The starting design was a 76-residue helical minibinder directed at a DUF6916 domain-containing protein from Agrobacterium. All structures and outcomes were computed, and none was measured by experiment.

Target sequence: MDIQRLSAEVFLPHIGADFSLLGDGDTVLMVKLADCRKYPRGTMPGTARTAFRLLFETAANQMPPRNDGIFTIQHETIGTVGPVHIGRVISDRADTAVLEIIFN

Starting design: SILRRILNYLNKNFDKIVDKLVKKYGLTREEAIIIVRGIQRFIKLLIPAKLSPEEAKKRIKEYGFNPEELKIFGIR

Folding the sequences together gives this model.
């Protein structure tokens, strides 16, 4: 998928679906897309780009030692997206890691 | 480097920048946090590439900041 043509609409049909995050050193992290949210009040007036955020979830015990990093996202239908920076954010559940990606 | 300087400024002034965005653009705090956090992630993506100052400025320009945003985020 061409990253310039990404929008929230690419990911919205896939909430609940499995994705792969490919990291450094052949690391593969299996995640589930938990949320896709648009933030149309971005800081670039006059552009059609709408900022959006993805939240992925995985078991906390599957997390690599780092809480953030640079990953490539893979999905069966969407294809390959990235590289992007992914950061771990606060989760309401101790057994679940929540990972955030922001497209501005 | 310019990228580390920008990231340090964003980290140090996170709440202040969020408050400015809320006031200037009428955003919710959640919206402002997402904007600033998105910029932090963008800068963190670029740091390992060890870009020259010219390359870094090119990538920042392609990100799409307007002049008012550059001042708020400490980007020079």
């Amino acid at each position: 998928m061409d990253i310039q043509r990404l929008s929230a609409e690419v990911f919205l049909p896939h909430i609940g679906a499995d994705f792969s995050l490919l990291g450094d050193g052949d690391t593969v992290l299996m995640v589930k897309l938990a949320d896709c949210r648009k933030y149309p009040r971005g800081t670039m007036p006059g552009t059609a780009r709408t900022a959006f955020r993805l939240l992925f979830e995985t078991a906390a015990n599957q997390m690599p030692p780092r809480n953030d990093g640079i990953f490539t996202i893979q999905h069966e239908t969407i294809g390959t997206v990235g590289p992007v920076h992914i950061g771990r954010v606060i989760s309401d559940r101790a057994d679940t890691a929540v990972l955030e990606i922001i497209f501005n | 480097s310019i990228l580390r300087r920008i990231l340090n400024y964003l980290n140090k002034n996170f709440d202040k920048i969020v408050d400015k965005l809320v006031k200037k653009y009428g955003l919710t705090r959640e919206e402002a946090i997402i904007i600033v956090r998105g910029i932090q992630r963008f800068i963190k993506l670029l740091i390992p590439a060890k870009l020259s100052p010219e390359e870094a400025k090119k990538r920042i320009k392609e990100y799409g900041f307007n002049p008012e945003e550059l001042k708020i985020f400490g980007i020079r």

The binder's second helix lay across the target's strands and adjoining loops. At one end, binder E30 paired with target R37 and Y39, and binder E31 formed a salt bridge with target R41. In the middle, binder I34 rested on target Y39 and I102, binder R37 and R41 paired with target E100, and binder R41 and K44 met target H85. At the far end, binder L45 covered target I70, P83 and V84. Each variant was compared with the reference, the best design up to that point. All swaps were in the binder.

Introducing I to F at position 39 was predicted to leave binding intact. The isoleucine had only grazed target N104, and the ring found no lasting partner, so little changed at the interface.

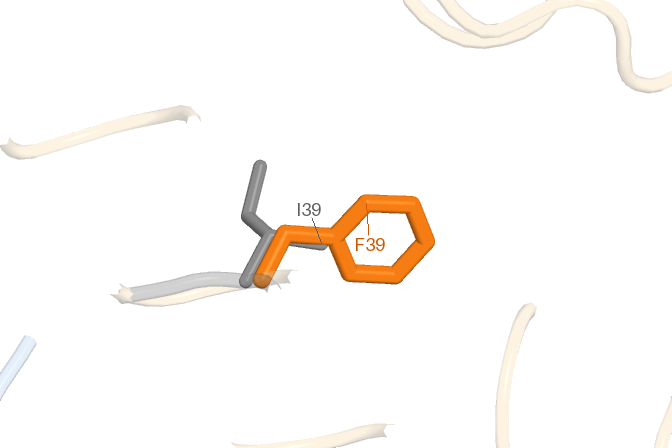
I to F at position 39, with the old side chain gray and the new one orange; target residues, blue in the close-ups, are too distant to appear. Only one of the repeated predictions is pictured each time, with dashes for its possible hydrogen bonds; the description keeps to bonds found in a majority of the models.

With R to S at position 41, K to R at 44 and E to N at 69, modelled binding held steady. Serine kept the hydrogen bond to target H85 but gave up target G87 and the salt bridge to target E100. Binder R44 stayed on target H85, while binder N69 and I35 settled against target M44, perhaps offsetting the losses.

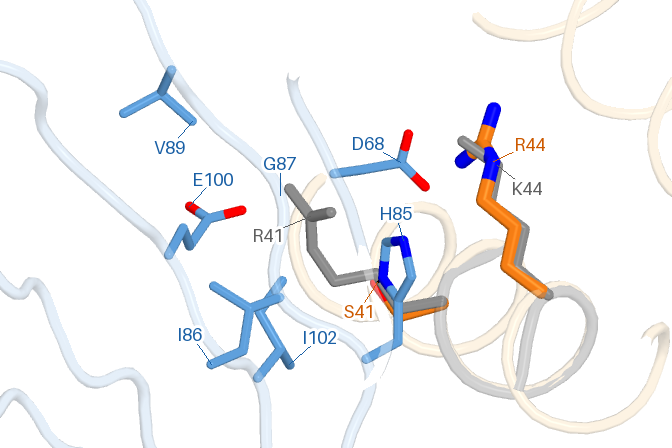
R to S at position 41 and K to R at 44, with target H85, G87 and E100.

Predicted affinity after E to R at position 31, K to R at 44 and N to Q at 66 stood far below that of the reference. No reliable binding pose emerged. The first swap put a positive charge where glutamate had paired with target R41, a plausible source of repulsion, though this variant did not isolate it.

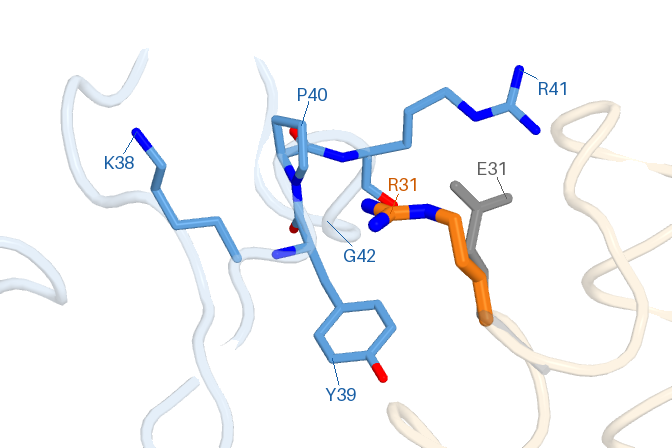
E to R at position 31, overlaid on the earlier pose, with target Y39 and R41.

The combination of E to L at position 31, R to Q at 41 and K to V at 44 badly hurt computed binding, and the binder could not be placed with confidence. It removed the charges that had paired with target R41 and E100 and shortened a side chain resting on target H85.

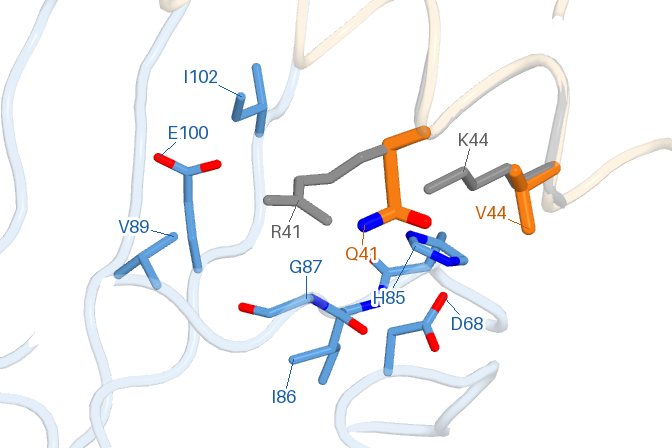
R to Q at position 41 and K to V at 44, overlaid on the earlier pose, with target H85 and E100.

Introducing I to D at position 35, R to K at 37 and Y to F at 63 was expected to lower binding greatly, and left the pose uncertain. The swaps put a charge at a hydrophobic edge position, altered a partner of target E100 and deleted a hydroxyl from the residue bonded to target N104. Their effects could not be separated.

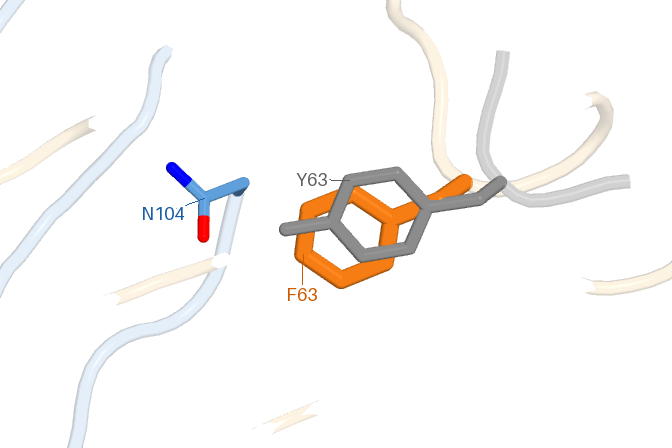
Y to F at position 63, overlaid on the earlier pose, with target N104.

With I to Q at position 34, G to L at 38 and E to D at 69, predicted binding deteriorated sharply, and no dependable complex was found. Glutamine may have suited target Y39 and I102 less well than the nonpolar isoleucine, and leucine may have crowded target I102 and N104, which glycine had just cleared.

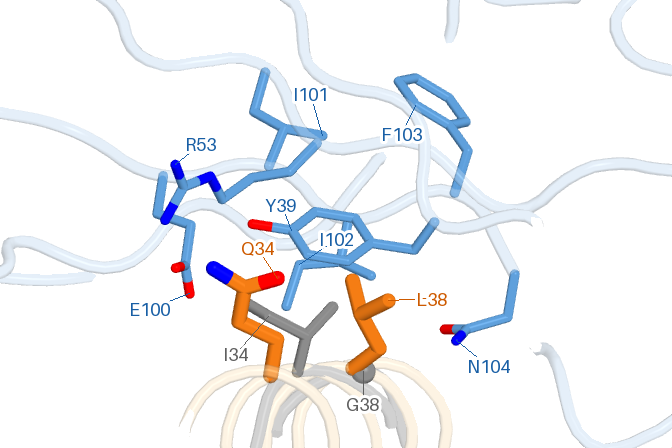
I to Q at position 34 and G to L at 38, overlaid on the earlier pose, with target Y39, I102 and N104.

Computed affinity after K to R at position 44 alone stood level with that of the reference. Both long, basic side chains lay against target H85 and appeared interchangeable there.

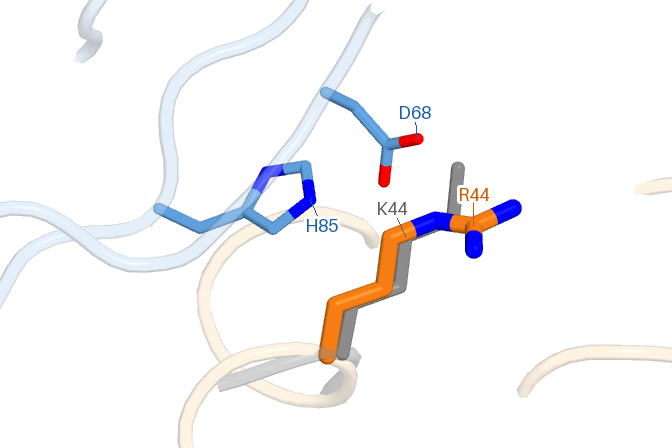
K to R at position 44, with target D68 and H85.

The change of E to Q at position 69 was neutral for predicted binding. Glutamate had brushed target M44, and the uncharged glutamine likewise only skimmed target M44 and P45.

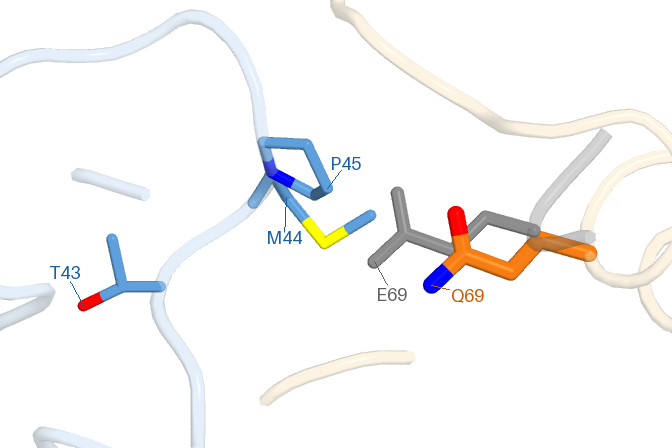
E to Q at position 69, with target T43, M44 and P45.

Introducing E to Y at position 31 was predicted to lower binding severely. The salt bridge with target R41 was no longer possible, and no credible pose remained. This single swap suggested that a bulky, neutral ring could not stand in for the acid.

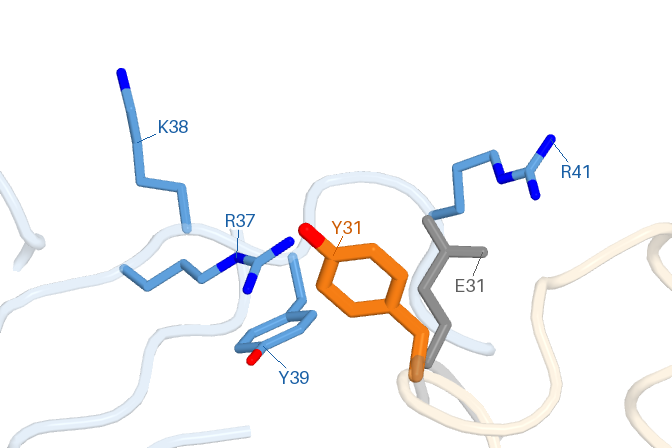
E to Y at position 31, overlaid on the earlier pose, with target Y39 and R41.

With G to Q at position 26, modelled binding held steady. This loop residue hydrogen-bonded to target R41 through its backbone, and the bond survived the addition of a side chain.

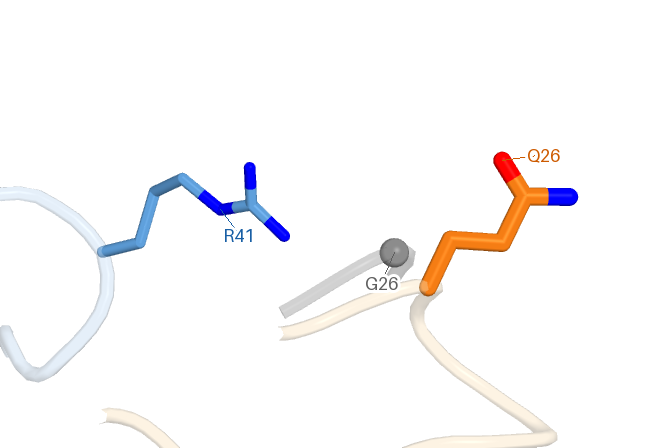
G to Q at position 26, with target R41.

Predicted affinity after I to M at position 35, I to F at 39 and K to R at 58 stood above that of the reference, and this variant became the new reference. The longer, flexible methionine lay against target R41, which isoleucine had scarcely reached. Neither of the other positions held a steady target contact. Methionine was thus the likeliest contributor, but it was never tested alone.

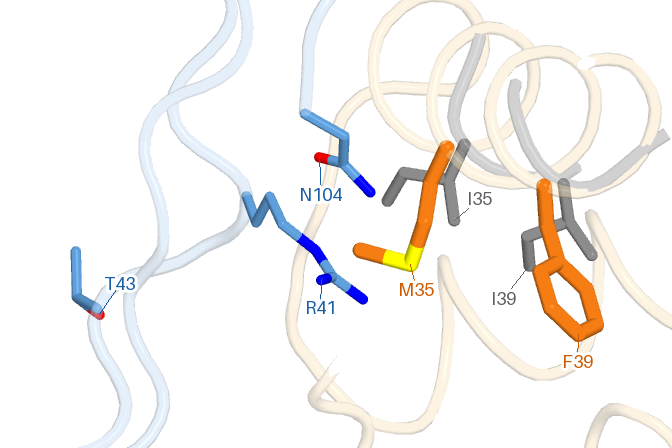
I to M at position 35 and I to F at 39, with target R41, T43 and N104.

The change of E to R at position 31, now made alone, greatly hurt computed binding and left no trustworthy pose. In the new reference the glutamate only brushed target Y39, so lost contacts did not explain the result. A positive charge near the target's R37 and R41 may have been unfavorable in itself.

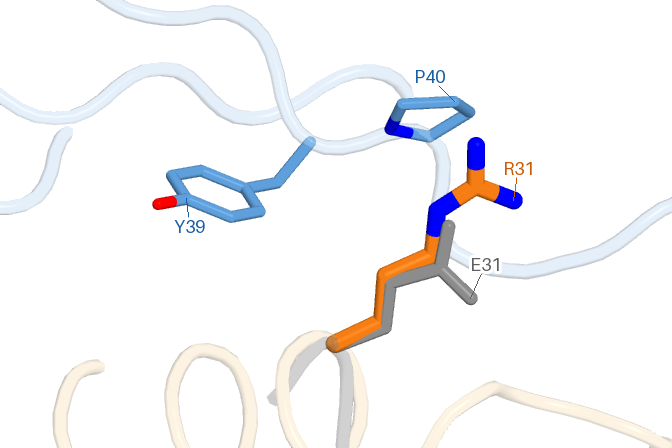
E to R at position 31, overlaid on the earlier pose, with target Y39 and P40.

Introducing E to F at position 69 was expected to leave binding intact. The glutamate had formed a salt bridge with target R41 in this reference, whereas phenylalanine made no persistent contact. Either that bridge mattered little or a new contact between binder M35 and target G42 compensated.

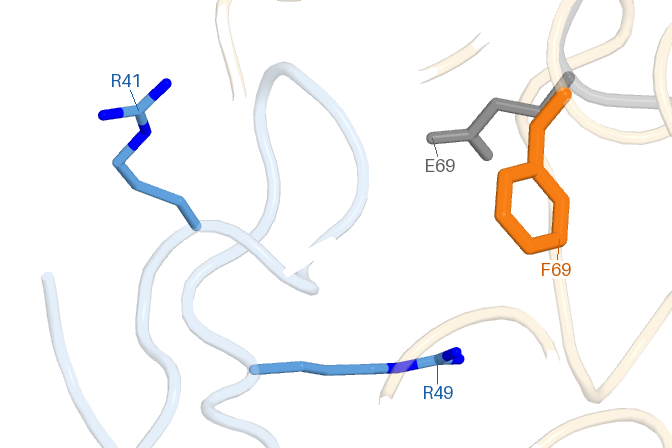
E to F at position 69, with target R41 and R49.

With R to S at position 41, Y to W at 63 and F to I at 65, predicted binding deteriorated. Serine again kept target H85 but lost target G87 and E100. Tryptophan lay against target M44 and N104 without the tyrosine's hydrogen bonds, and position 65 left target R41. Added contacts with the target's G42, M44 and P45 apparently did not make up the difference.

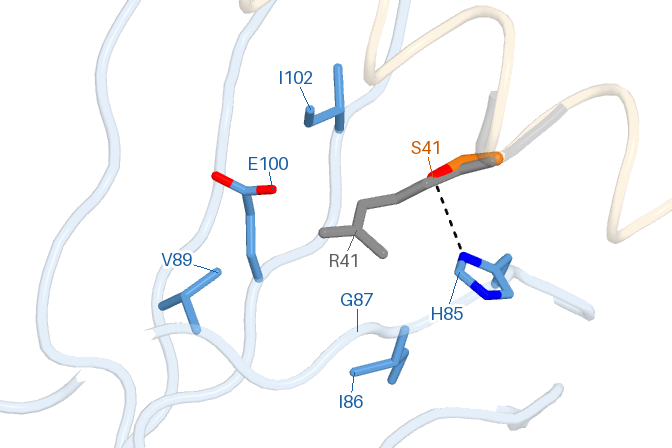
R to S at position 41, with target H85, G87 and E100.

Modelled affinity after L to N at position 45 stood far below that of the reference. Leucine had spanned target I70, P83 and V84, while asparagine reached only V84. A polar amide was probably a poor cover for this hydrophobic patch.

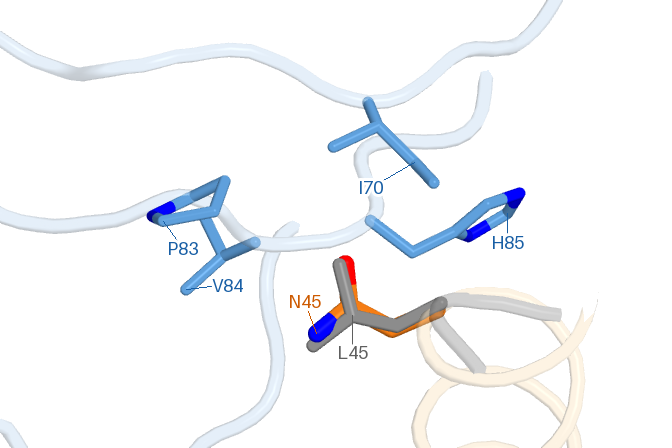
L to N at position 45, with target I70, P83 and V84.

The combination of E to Q at position 30, E to N at 31 and E to G at 69 badly hurt predicted binding, leaving the binder's placement unresolved. It removed three acids, including the partners of target R37 and R41. Since position 69 had already tolerated losing its charge, positions 30 and 31 were the stronger suspects.

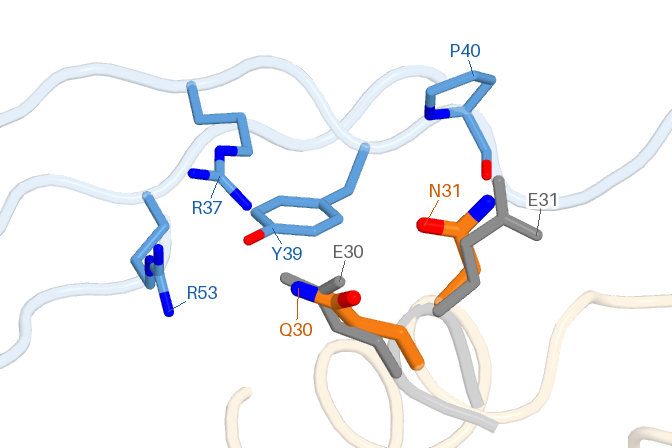
E to Q at position 30 and E to N at 31, overlaid on the earlier pose, with target R37 and Y39.

Introducing E to N at position 69 was predicted to raise binding, and this variant became the reference. Asparagine traded the salt bridge with target R41 for packing on target M44 and a hydrogen bond to the backbone of target P45. Its short amide seemed to fit this loop well. Elsewhere, binder M35, K50 and L51 gained contacts with target G42, D24 and P83, respectively.

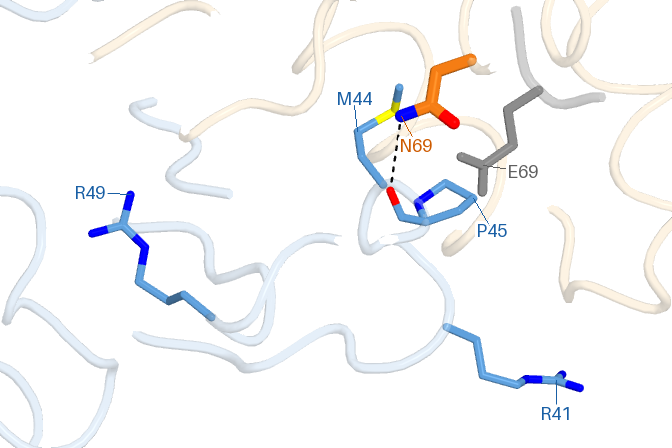
E to N at position 69, with target R41, M44 and P45.

With R to K at position 37, K to R at 44 and R to L at 59, computed binding deteriorated steeply. Lysine kept the salt bridge to target E100 but no longer packed against it or target I102. Leucine lost the arginine's contact with target I3 and its hydrogen bond to the backbone of target P83. The swap at 44 had been neutral alone, which pointed toward the other two.

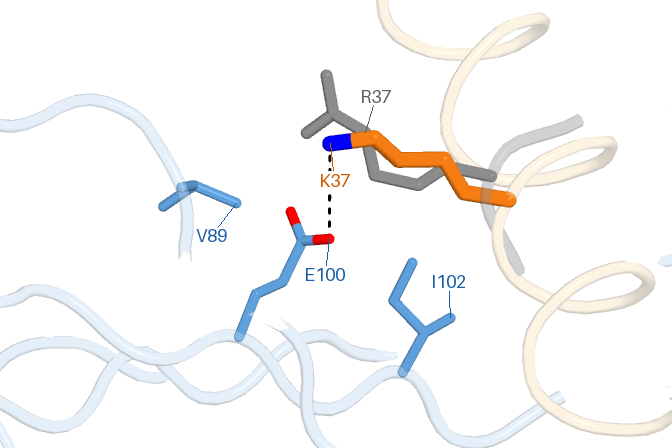
R to K at position 37, with target V89, E100 and I102.

Predicted affinity after F to D at position 42, K to R at 44 and E to F at 62 stood far below that of the reference. Aspartate hydrogen-bonded to target N104, and the new ring reached target I3 and L6 in place of Q4. However, the binder shifted, its R41 losing packing on target G87 and E100 and its L45 losing target P83. The new contacts may have come at the expense of the central helix's fit.

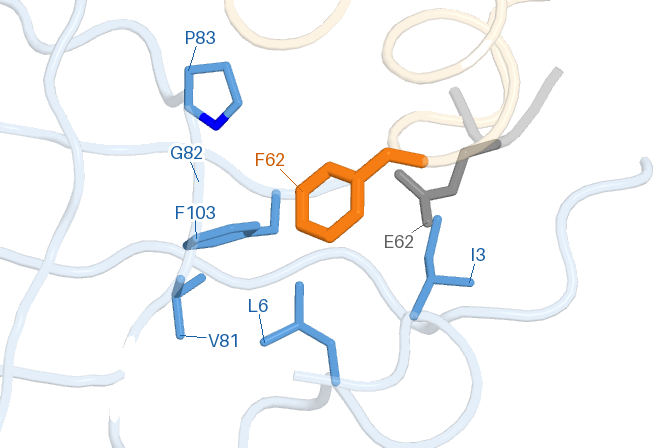
E to F at position 62, with the old binder overlaid on the new pose, near target I3, L6 and P83.

The best design overall carried I to M at position 35, I to F at 39, K to R at 58 and E to N at 69. It had a confidently modelled interface and was predicted to bind far better than the starting design.

Final design: SILRRILNYLNKNFDKIVDKLVKKYGLTREEAIIMVRGFQRFIKLLIPAKLSPEEAKRRIKEYGFNPENLKIFGIR

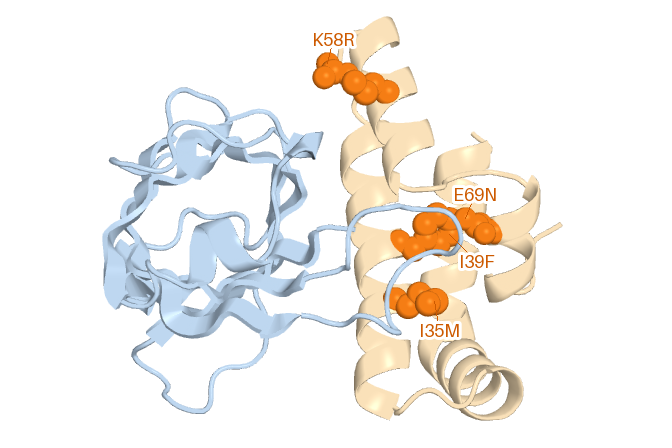
The final complex, with the target pale blue, the binder pale orange and the side chains that differ from the start as orange spheres.

The predictions favored a binder whose second helix matched the target's charged and hydrophobic patches in turn. Single swaps supported glutamate at binder position 31, near target R41, and a hydrophobic residue such as leucine at 45, over target I70, P83 and V84. Less directly, the models favored keeping binder E30 against target R37, I34 on target Y39 and I102, and arginines at 37 and 41 facing target E100, although one variant tolerated serine at 41. Either lysine or arginine served at 44.

At the edges, the predictions favored asparagine at 69 against target M44 and P45 and, less certainly, methionine at 35 and the original R59 and Y63. They argued against a basic or aromatic residue at 31 and a polar one at 45. Combined swaps also cautioned against bulk at 38 and against new peripheral contacts that displace the central helix.